Client: The target is the putative 6-pyruvoyl tetrahydrobiopterin synthase of Caenorhabditis elegans.

Target sequence: MFRMPIVTMERVDSFSAAHRLHSEKLSDAENKETFGKCNNSNGHGHNYVWKVKLRGEVDPTSGMVYDLAKLKKEMSLVLDTVDHRNLDKDVEFFKTTVSTSENVAIYMFEKLKSVMSNPSVLYKVTIEETPKNIFTYKGC

Starting minibinder sequence: QSEEERRFKKGFREFMFALKDKVKKEIDRLRKEGKKEEAKKLADEYHKLQGKLFKAADEYLEENFQ

In silico complex, binder last:
């Protein structure tokens, strides 16, 4: 019985976006207490790092888990939705969902999955809001 | 997922790649010619169009394939 090797691969990219942490489910006072400075009505921004990890069998013909050029193009479609944008105003998902880094990780995962030629190898997405604030989502 | 769903997703991806390629080339051309305001306007219109296309595709997939 023979089994192909399982390998993980990772591609890293970045984007800059502005946002405000604000929940329509909270009063103004509750929003200020919960989110503090991040609730400022003028918003604020981050230089996000987006890490995409794929996991799958190495194809015996090509030697790849996934074509990196293809992944780059697919990631670029997703980056276009958020880069240099206001998440809350310019991205449909965040009009009804608080733009926490947890939700950014979920959004980036699901949007990438929707445009991948083979989404079954999408293992996880990591969002670094800052070098110390890191959020990971695995689709569940 | 069904063969019909997979075929739709493939066509949508290929269309989005082609659209992005042509728009980005035009944006780059405008910038090299010093037409920064025109490049910005085109970039903003591309972003809006991309959002509408994703929304339409998501709705079509949900309505037809869940």
């Amino acid at each position: 019985m023979f089994r192909m090797p399982i390998v993980t691969m990772e591609r890293v990219d970045s984007f800059s976006a502005a946002h405000r942490l604000h929940s329509e489910k909270l009063s103004d006072a509750e929003n200020k207490e919960t989110f503090g400075k991040c609730n400022n009505s003028n918003g604020h921004g981050h230089n996000y790092v987006w890490k995409v990890k794929l996991r799958g069998e190495v194809d015996p013909t090509s030697g790849m888990v996934y074509d990196l050029a293809k992944l780059k193009k697919e990631m670029s479609l997703v980056l276009d939705t958020v880069d240099h944008r206001n998440l809350d105003k310019d991205v449909e998902f965040f009009k009804t969902t608080v733009s926490t880094s947890e939700n950014v990780a979920i959004y980036m995962f699901e949007k990438l999955k929707s445009v991948m030629s083979n989404p079954s190898v999408l293992y996880k997405v990591t969002i670094e809001e800052t070098p110390k604030n890191i959020f990971t989502y695995k689709g569940c | 997922q069904s063969e019909e769903e997979r075929r739709f997703k493939k066509g949508f991806r290929e269309f989005m790649f082609a659209l992005k390629d042509k728009v980005k080339k035009e944006i780059d051309r405008l910038r090299k010619e010093g037409k920064k305001e025109e490049a910005k306007k085109l970039a903003d219109e591309y972003h809006k169009l991309q959002g509408k296309l994703f929304k339409a595709a998501d709705e079509y997939l949900e309505e037809n394939f869940q």

Consultant: Every structure and every effect on binding discussed here is predicted by computation, not measured.

Client: Binder D44 forms a salt bridge with target R85, H47 touches target T81, R85 and D90, and Q50 hydrogen-bonds to the target's L77 backbone. Is binding lost with D44->Y + H47->R + Q50->Y?

Consultant: Yes, predicted binding declines sharply, and no reliable pose emerges. Removing an acid and adding an arginine beside positively charged target R85 may be responsible.

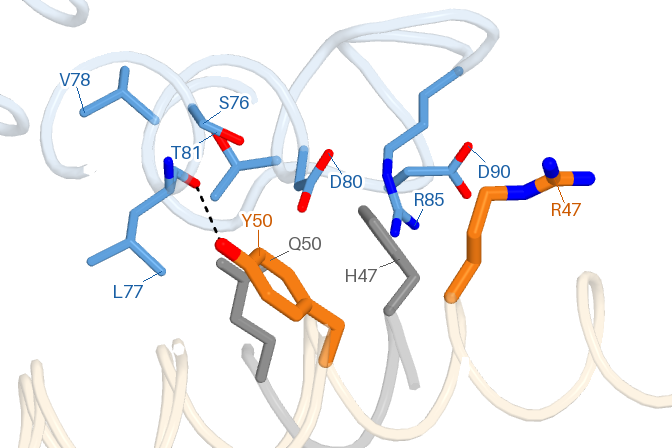
Q50->Y + H47->R near target L77, T81 and R85, with old side chains gray, new ones orange and target residues blue. Dashes in these pictures mark polar contacts in a single prediction; only those that persist from model to model count as bonds in the text.

Client: Binder K20 touches target S76 and L77 and pairs with D80, K48 has no steady contact, and Q50 bonds to target L77. Does K20->F + K48->E + Q50->L favour or disfavour binding?

Consultant: It strongly disfavours predicted binding. The new contacts are uncertain, but phenylalanine cannot replace lysine's salt bridge, a plausible cost.

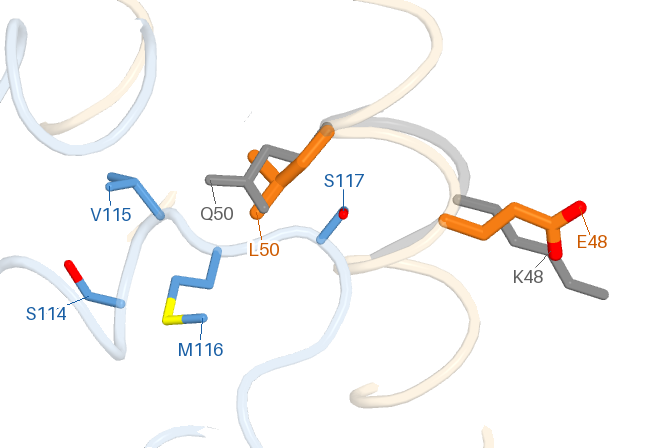
Q50->L + K48->E with target S114 to S117, the old binder overlaid on the new pose.

Client: Binder F17 rests against target K73, E74 and L77, K20 pairs with target D80, and H47 bonds to the target's T81 backbone. Is F17->R + K20->N + H47->F worth pursuing?

Consultant: No, it is predicted to bind far worse, with no dependable placement. Both binder helices probably lose their footing.

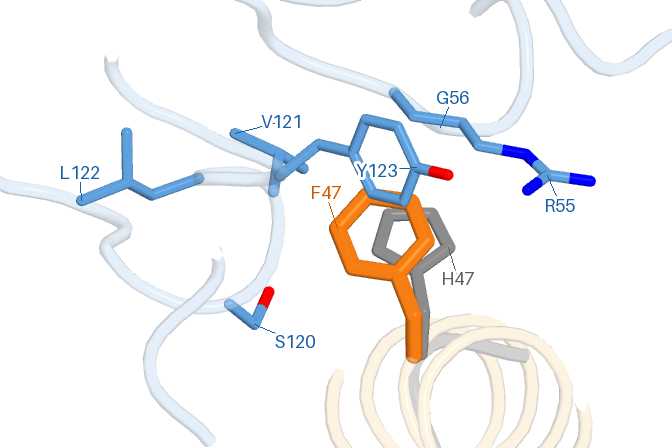
H47->F with target R55, L122 and Y123, the old binder overlaid on the new pose.

Client: Binder K20 pairs with target D80, A43 grazes target R85, and Q50 bonds to target L77. Suppose K20->R + A43->S + Q50->L were present. Would this be a poorer binder?

Consultant: No, a better one in the model, and it becomes the parent sequence. R20 keeps the salt bridge and also lies against target D80, S43 hydrogen-bonds to target R85, and L50 trades the backbone bond for packing against D80. Closer packing and the added hydroxyl may both help, though their shares are unresolved.

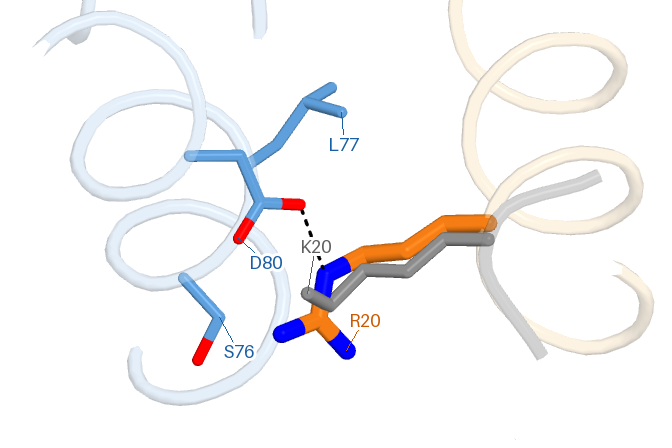
K20->R with target S76, L77 and D80.

Client: Binder R20 pairs with target D80, Y46 hydrogen-bonds to it, and H47 touches target T81, R85 and D90. Does R20->S + Y46->M + H47->E strengthen binding?

Consultant: No, predicted binding gets much weaker, and the pose is uncertain. Serine and methionine probably leave target D80 short of polar partners.

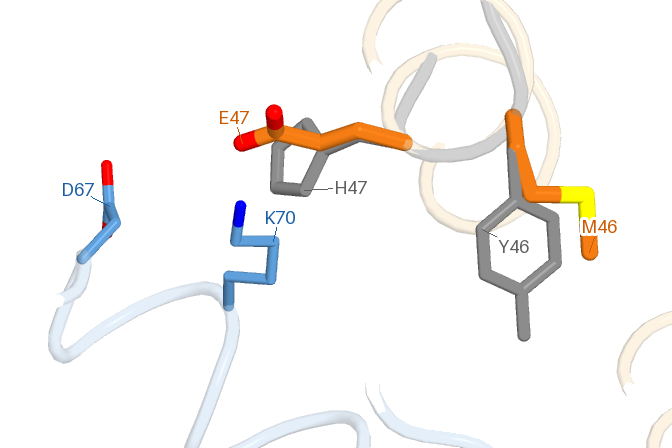
H47->E + Y46->M with target D67 and K70, the old binder overlaid on the new pose.

Client: Binder Q1 and R31 have no steady contacts, and D58 only brushes target K111 in this parent sequence. Is binding lost with Q1->E + R31->K + D58->E?

Consultant: No, there is a slight predicted gain, making this the parent sequence. E1 and K31 make no lasting contact, while E58 forms a salt bridge with target K111, perhaps because glutamate reaches farther.

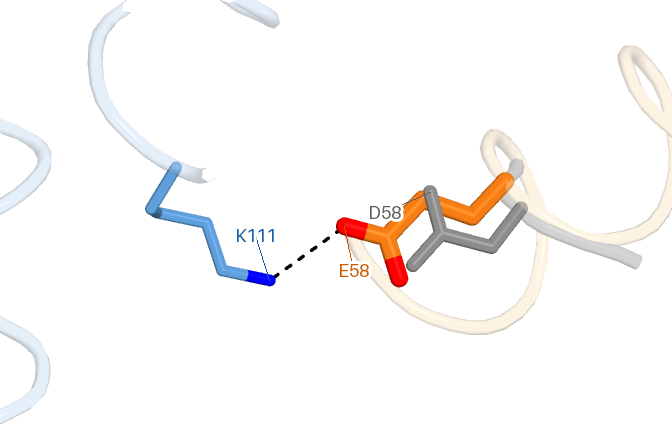
D58->E with target K111.

Client: Binder H47 bonds to target T81, L50 sits against target D80 and T81, and E58 pairs with target K111. Comment on whether H47->Y + L50->D + E58->R favours binding.

Consultant: It heavily disfavours modelled binding, leaving no trustworthy pose. Repulsion is plausible, since aspartate would face target D80 and arginine target K111.

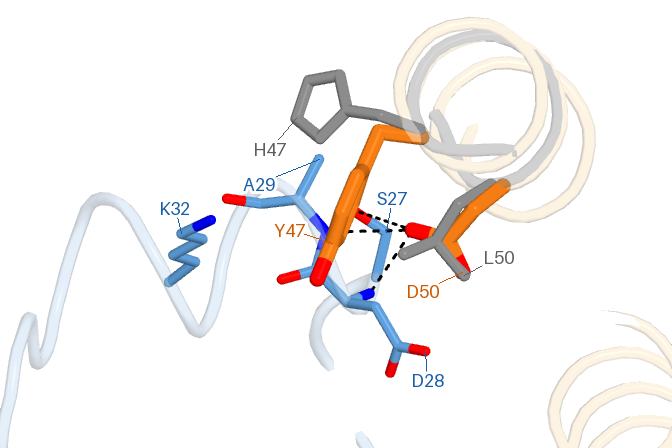
L50->D + H47->Y with target S27, D28, A29 and K32, the old binder overlaid on the new pose.

Client: Binder R13 lies along target V115, M116 and S117, while R20 and D44 pair with target D80 and R85 respectively. Is R13->Y + R20->K + D44->Y worth pursuing?

Consultant: No, expect far worse binding, with unresolved contacts. Lysine at 20 reaches target D80 in the starting design, so suspicion falls more on the tyrosines.

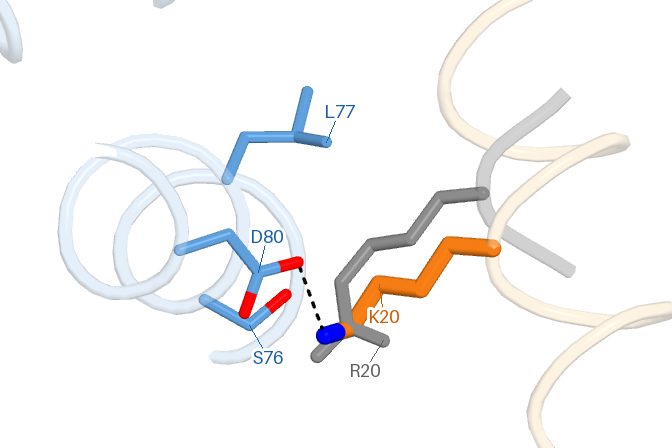
R20->K with target S76, L77 and D80.

Client: Binder R20 touches target L77 and D80, L50 touches target D80 and T81, and K31 has no steady partner. Would R20->K + K31->R + L50->Q make a poorer binder?

Consultant: Yes, a poorer one by prediction. K20 still pairs with target D80, and K20 and Q50 bond to the target backbone at S76 and L77 respectively. However, the leucine packing disappears, as does binder K24's salt bridge to D80. Since S43 remains, this suggests that R20, L50 or both contribute to the earlier gain.

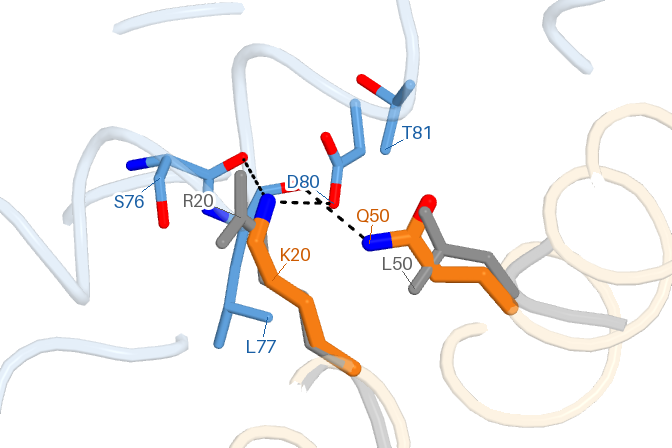
R20->K + L50->Q with target S76, L77, D80 and T81.

Client: Binder R20 and D44 pair with target D80 and R85, and F54 nestles against target T81, K111 and V115. Does R20->D + D44->K + F54->E strengthen binding?

Consultant: No, computed binding gets far weaker, without a credible pose. Reversing both charges likely turns attraction into repulsion, and glutamate is a poor substitute for a nonpolar ring.

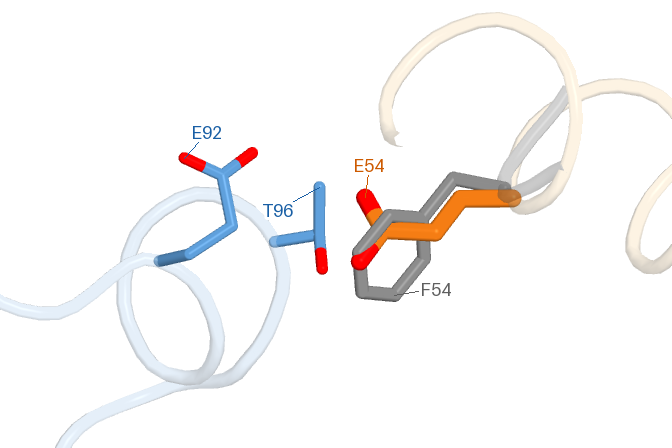
F54->E with target E92 and T96, the old binder overlaid on the new pose.

Client: Binder F17 covers target K73, E74 and L77, K24 pairs with target D80, and H47 bonds to target T81. Is binding lost with F17->Q + K24->Y + H47->S?

Consultant: Yes, predicted binding declines steeply. The placement is unreliable, possibly because ring packing and a salt bridge are given up together.

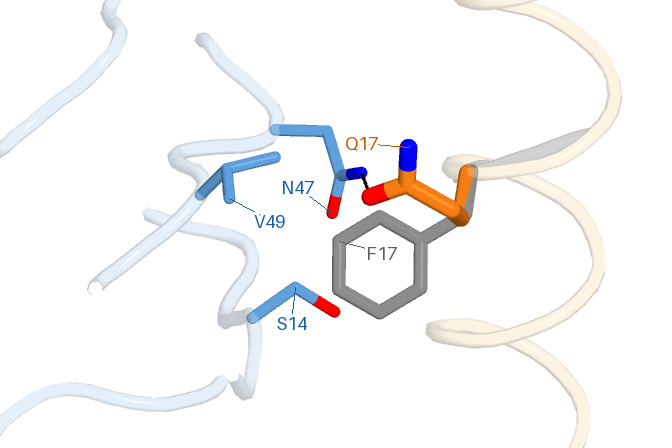
F17->Q with target S14, N47 and V49, the old binder overlaid on the new pose.

Client: Binder R13 touches target V115 to S117, Y46 bonds to target D80, and F54 meets target T81, K111 and V115. Does R13->N + Y46->K + F54->L favour or disfavour binding?

Consultant: It greatly disfavours predicted binding, and no pose is convincing. Asparagine and leucine may be too small to cover the patch around target V115.

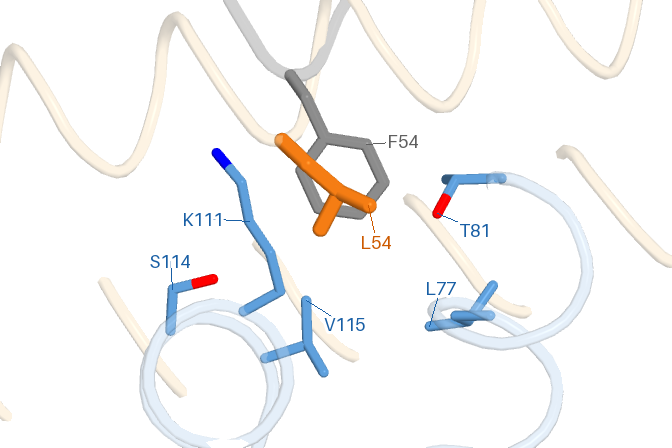
F54->L with target L77, T81, K111 and V115.

Client: Binder R20 and K24 both pair with target D80, and F54 leans on the target's V115 patch. Is R20->N + K24->L + F54->Y worth pursuing?

Consultant: No, it binds far worse in the model, with uncertain contacts. Stripping positive charge from around target D80 is a likely cause, though tyrosine's hydroxyl could also interfere.

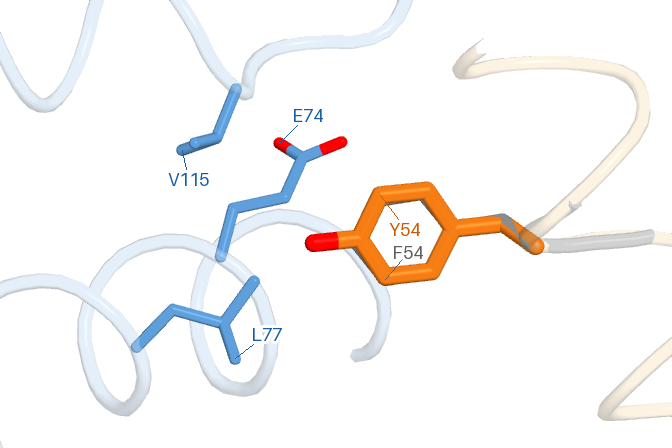
F54->Y with target E74, L77 and V115, the old binder overlaid on the new pose.

Client: Suppose R20->N + K24->Y + H47->E replaced those same partners of target D80, plus the histidine beside target T81, R85 and D90. Would the binder be poorer?

Consultant: Yes, it is predicted to be much poorer and has no settled pose. Besides the lost salt bridges, glutamate may repel target D90.

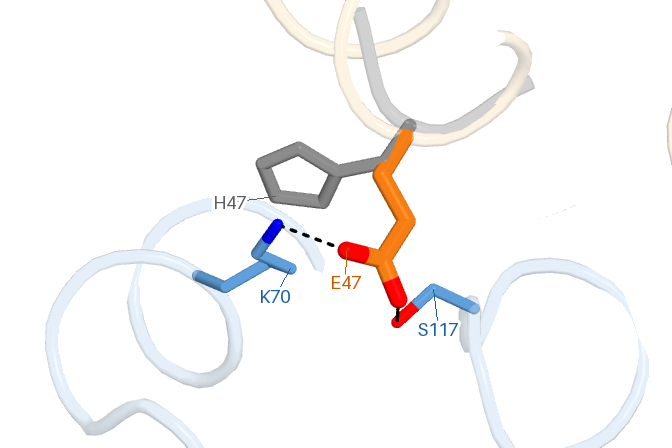
H47->E with target K70 and S117, the old binder overlaid on the new pose.

Client: Binder E1 has no steady contact, H47 meets target T81, R85 and D90, and L50 meets target D80 and T81. Does E1->Q + H47->R + L50->Q strengthen binding?

Consultant: No, predicted binding gets much weaker. Q1 stays unengaged and Q50 bonds to the target's L77 backbone. R47 presses its positive charge against target R85, which loses its bonds to binder S43 and D44. Those bonds survive an earlier variant carrying L50->Q, so repulsion from R47 seems the likelier disruption.

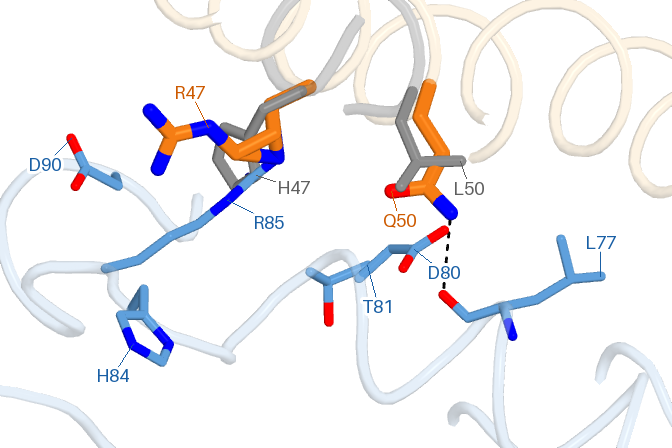
H47->R + L50->Q with target L77, T81, R85 and D90.

Client: Binder R20 pairs with target D80, H47 bonds to target T81, and L50 touches both target residues. Is binding lost with R20->Q + H47->L + L50->Q?

Consultant: Yes, modelled binding falls a long way, and the arrangement is doubtful. Glutamine lacks arginine's charge and leucine's side chain cannot hydrogen-bond, which may explain it.

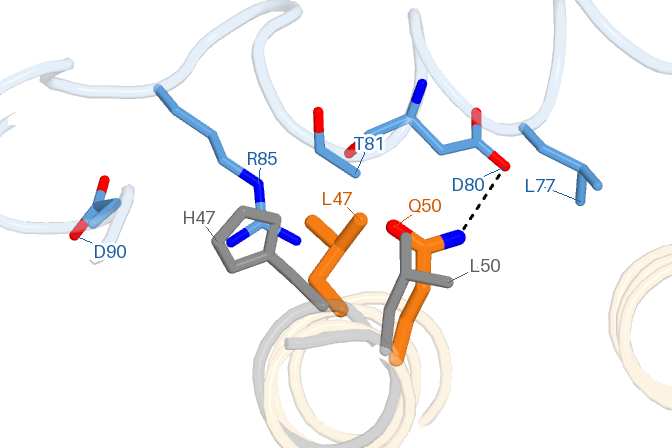
H47->L + L50->Q with target D80, T81, R85 and D90.

Client: Binder R20 and K24 bridge to target D80, and H47 bonds to target T81. Comment on whether R20->D + K24->N + H47->Y favours binding.

Consultant: It strongly disfavours computed binding. No pose is dependable, but an acid replacing arginine would presumably repel target D80.

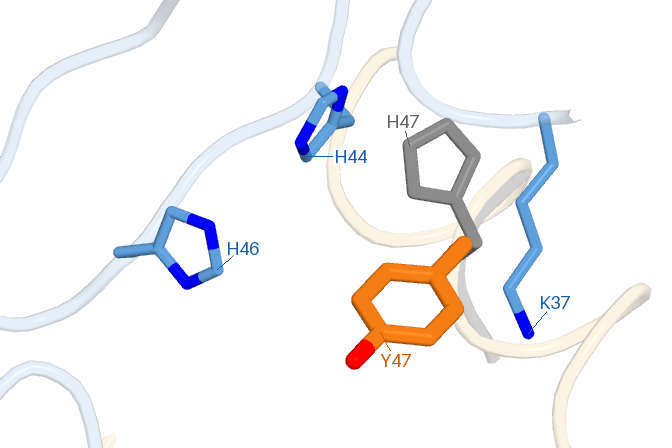
H47->Y with target K37, H44 and H46, the old binder overlaid on the new pose.

Client: Binder D28, E33 and A57 have no steady target contacts. Is D28->A + E33->A + A57->N worth pursuing?

Consultant: Yes, it is predicted to bind better and becomes the parent sequence. N57 hydrogen-bonds to the target's S114 backbone, while binder R13 gains contact with target E74 and F54 with target V78. The amide plausibly extends the interface. The alanines make no steady contact, so contacts cannot explain any part they play.

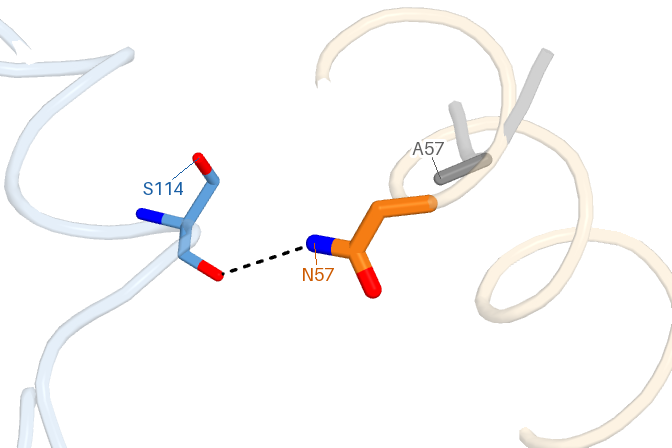
A57->N with target S114.

Client: Which design is best overall?

Consultant: That one, with a confidently modelled interface and far better predicted binding than the start. It carries Q1->E + K20->R + D28->A + R31->K + E33->A + A43->S + Q50->L + A57->N + D58->E.

Final sequence: ESEEERRFKKGFREFMFALRDKVKKEIARLKKAGKKEEAKKLSDEYHKLLGKLFKANEEYLEENFQ

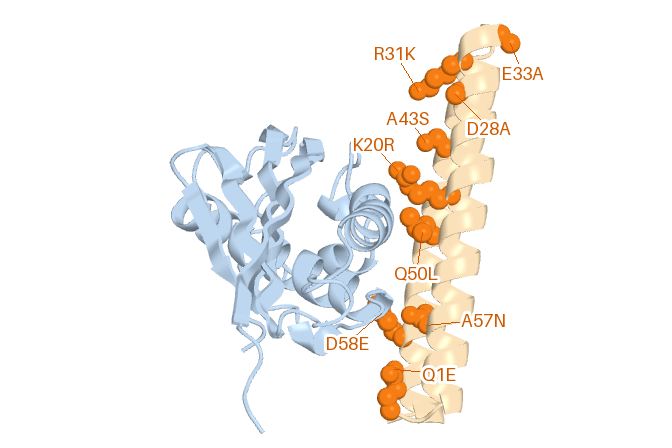
The final complex, with the target pale blue, the binder pale orange and side chains that differ from the start as orange spheres.

Client: What does this target want from a binder?

Consultant: The predictions favour surrounding target D80 with positive binder residues R20 and K24, a hydrogen-bonding Y46 and a nonpolar L50. Target R85 suits a small hydroxyl at binder position 43, an acid at 44 and histidine at 47, which also bonds to the target's T81 backbone.

Binder M16, F17 and F54 supply nonpolar packing across target L77, V78 and V115. At the edges, the models favour binder R13 beside target E74, N57 at the target's S114 backbone and E58 opposite target K111.

They argue against placing like charges beside target D80, R85 or K111, removing D80's positive partners, or replacing binder R13, F17, D44, Y46, H47 or F54. Every variant changes several positions, so this supports the combination more firmly than any single residue.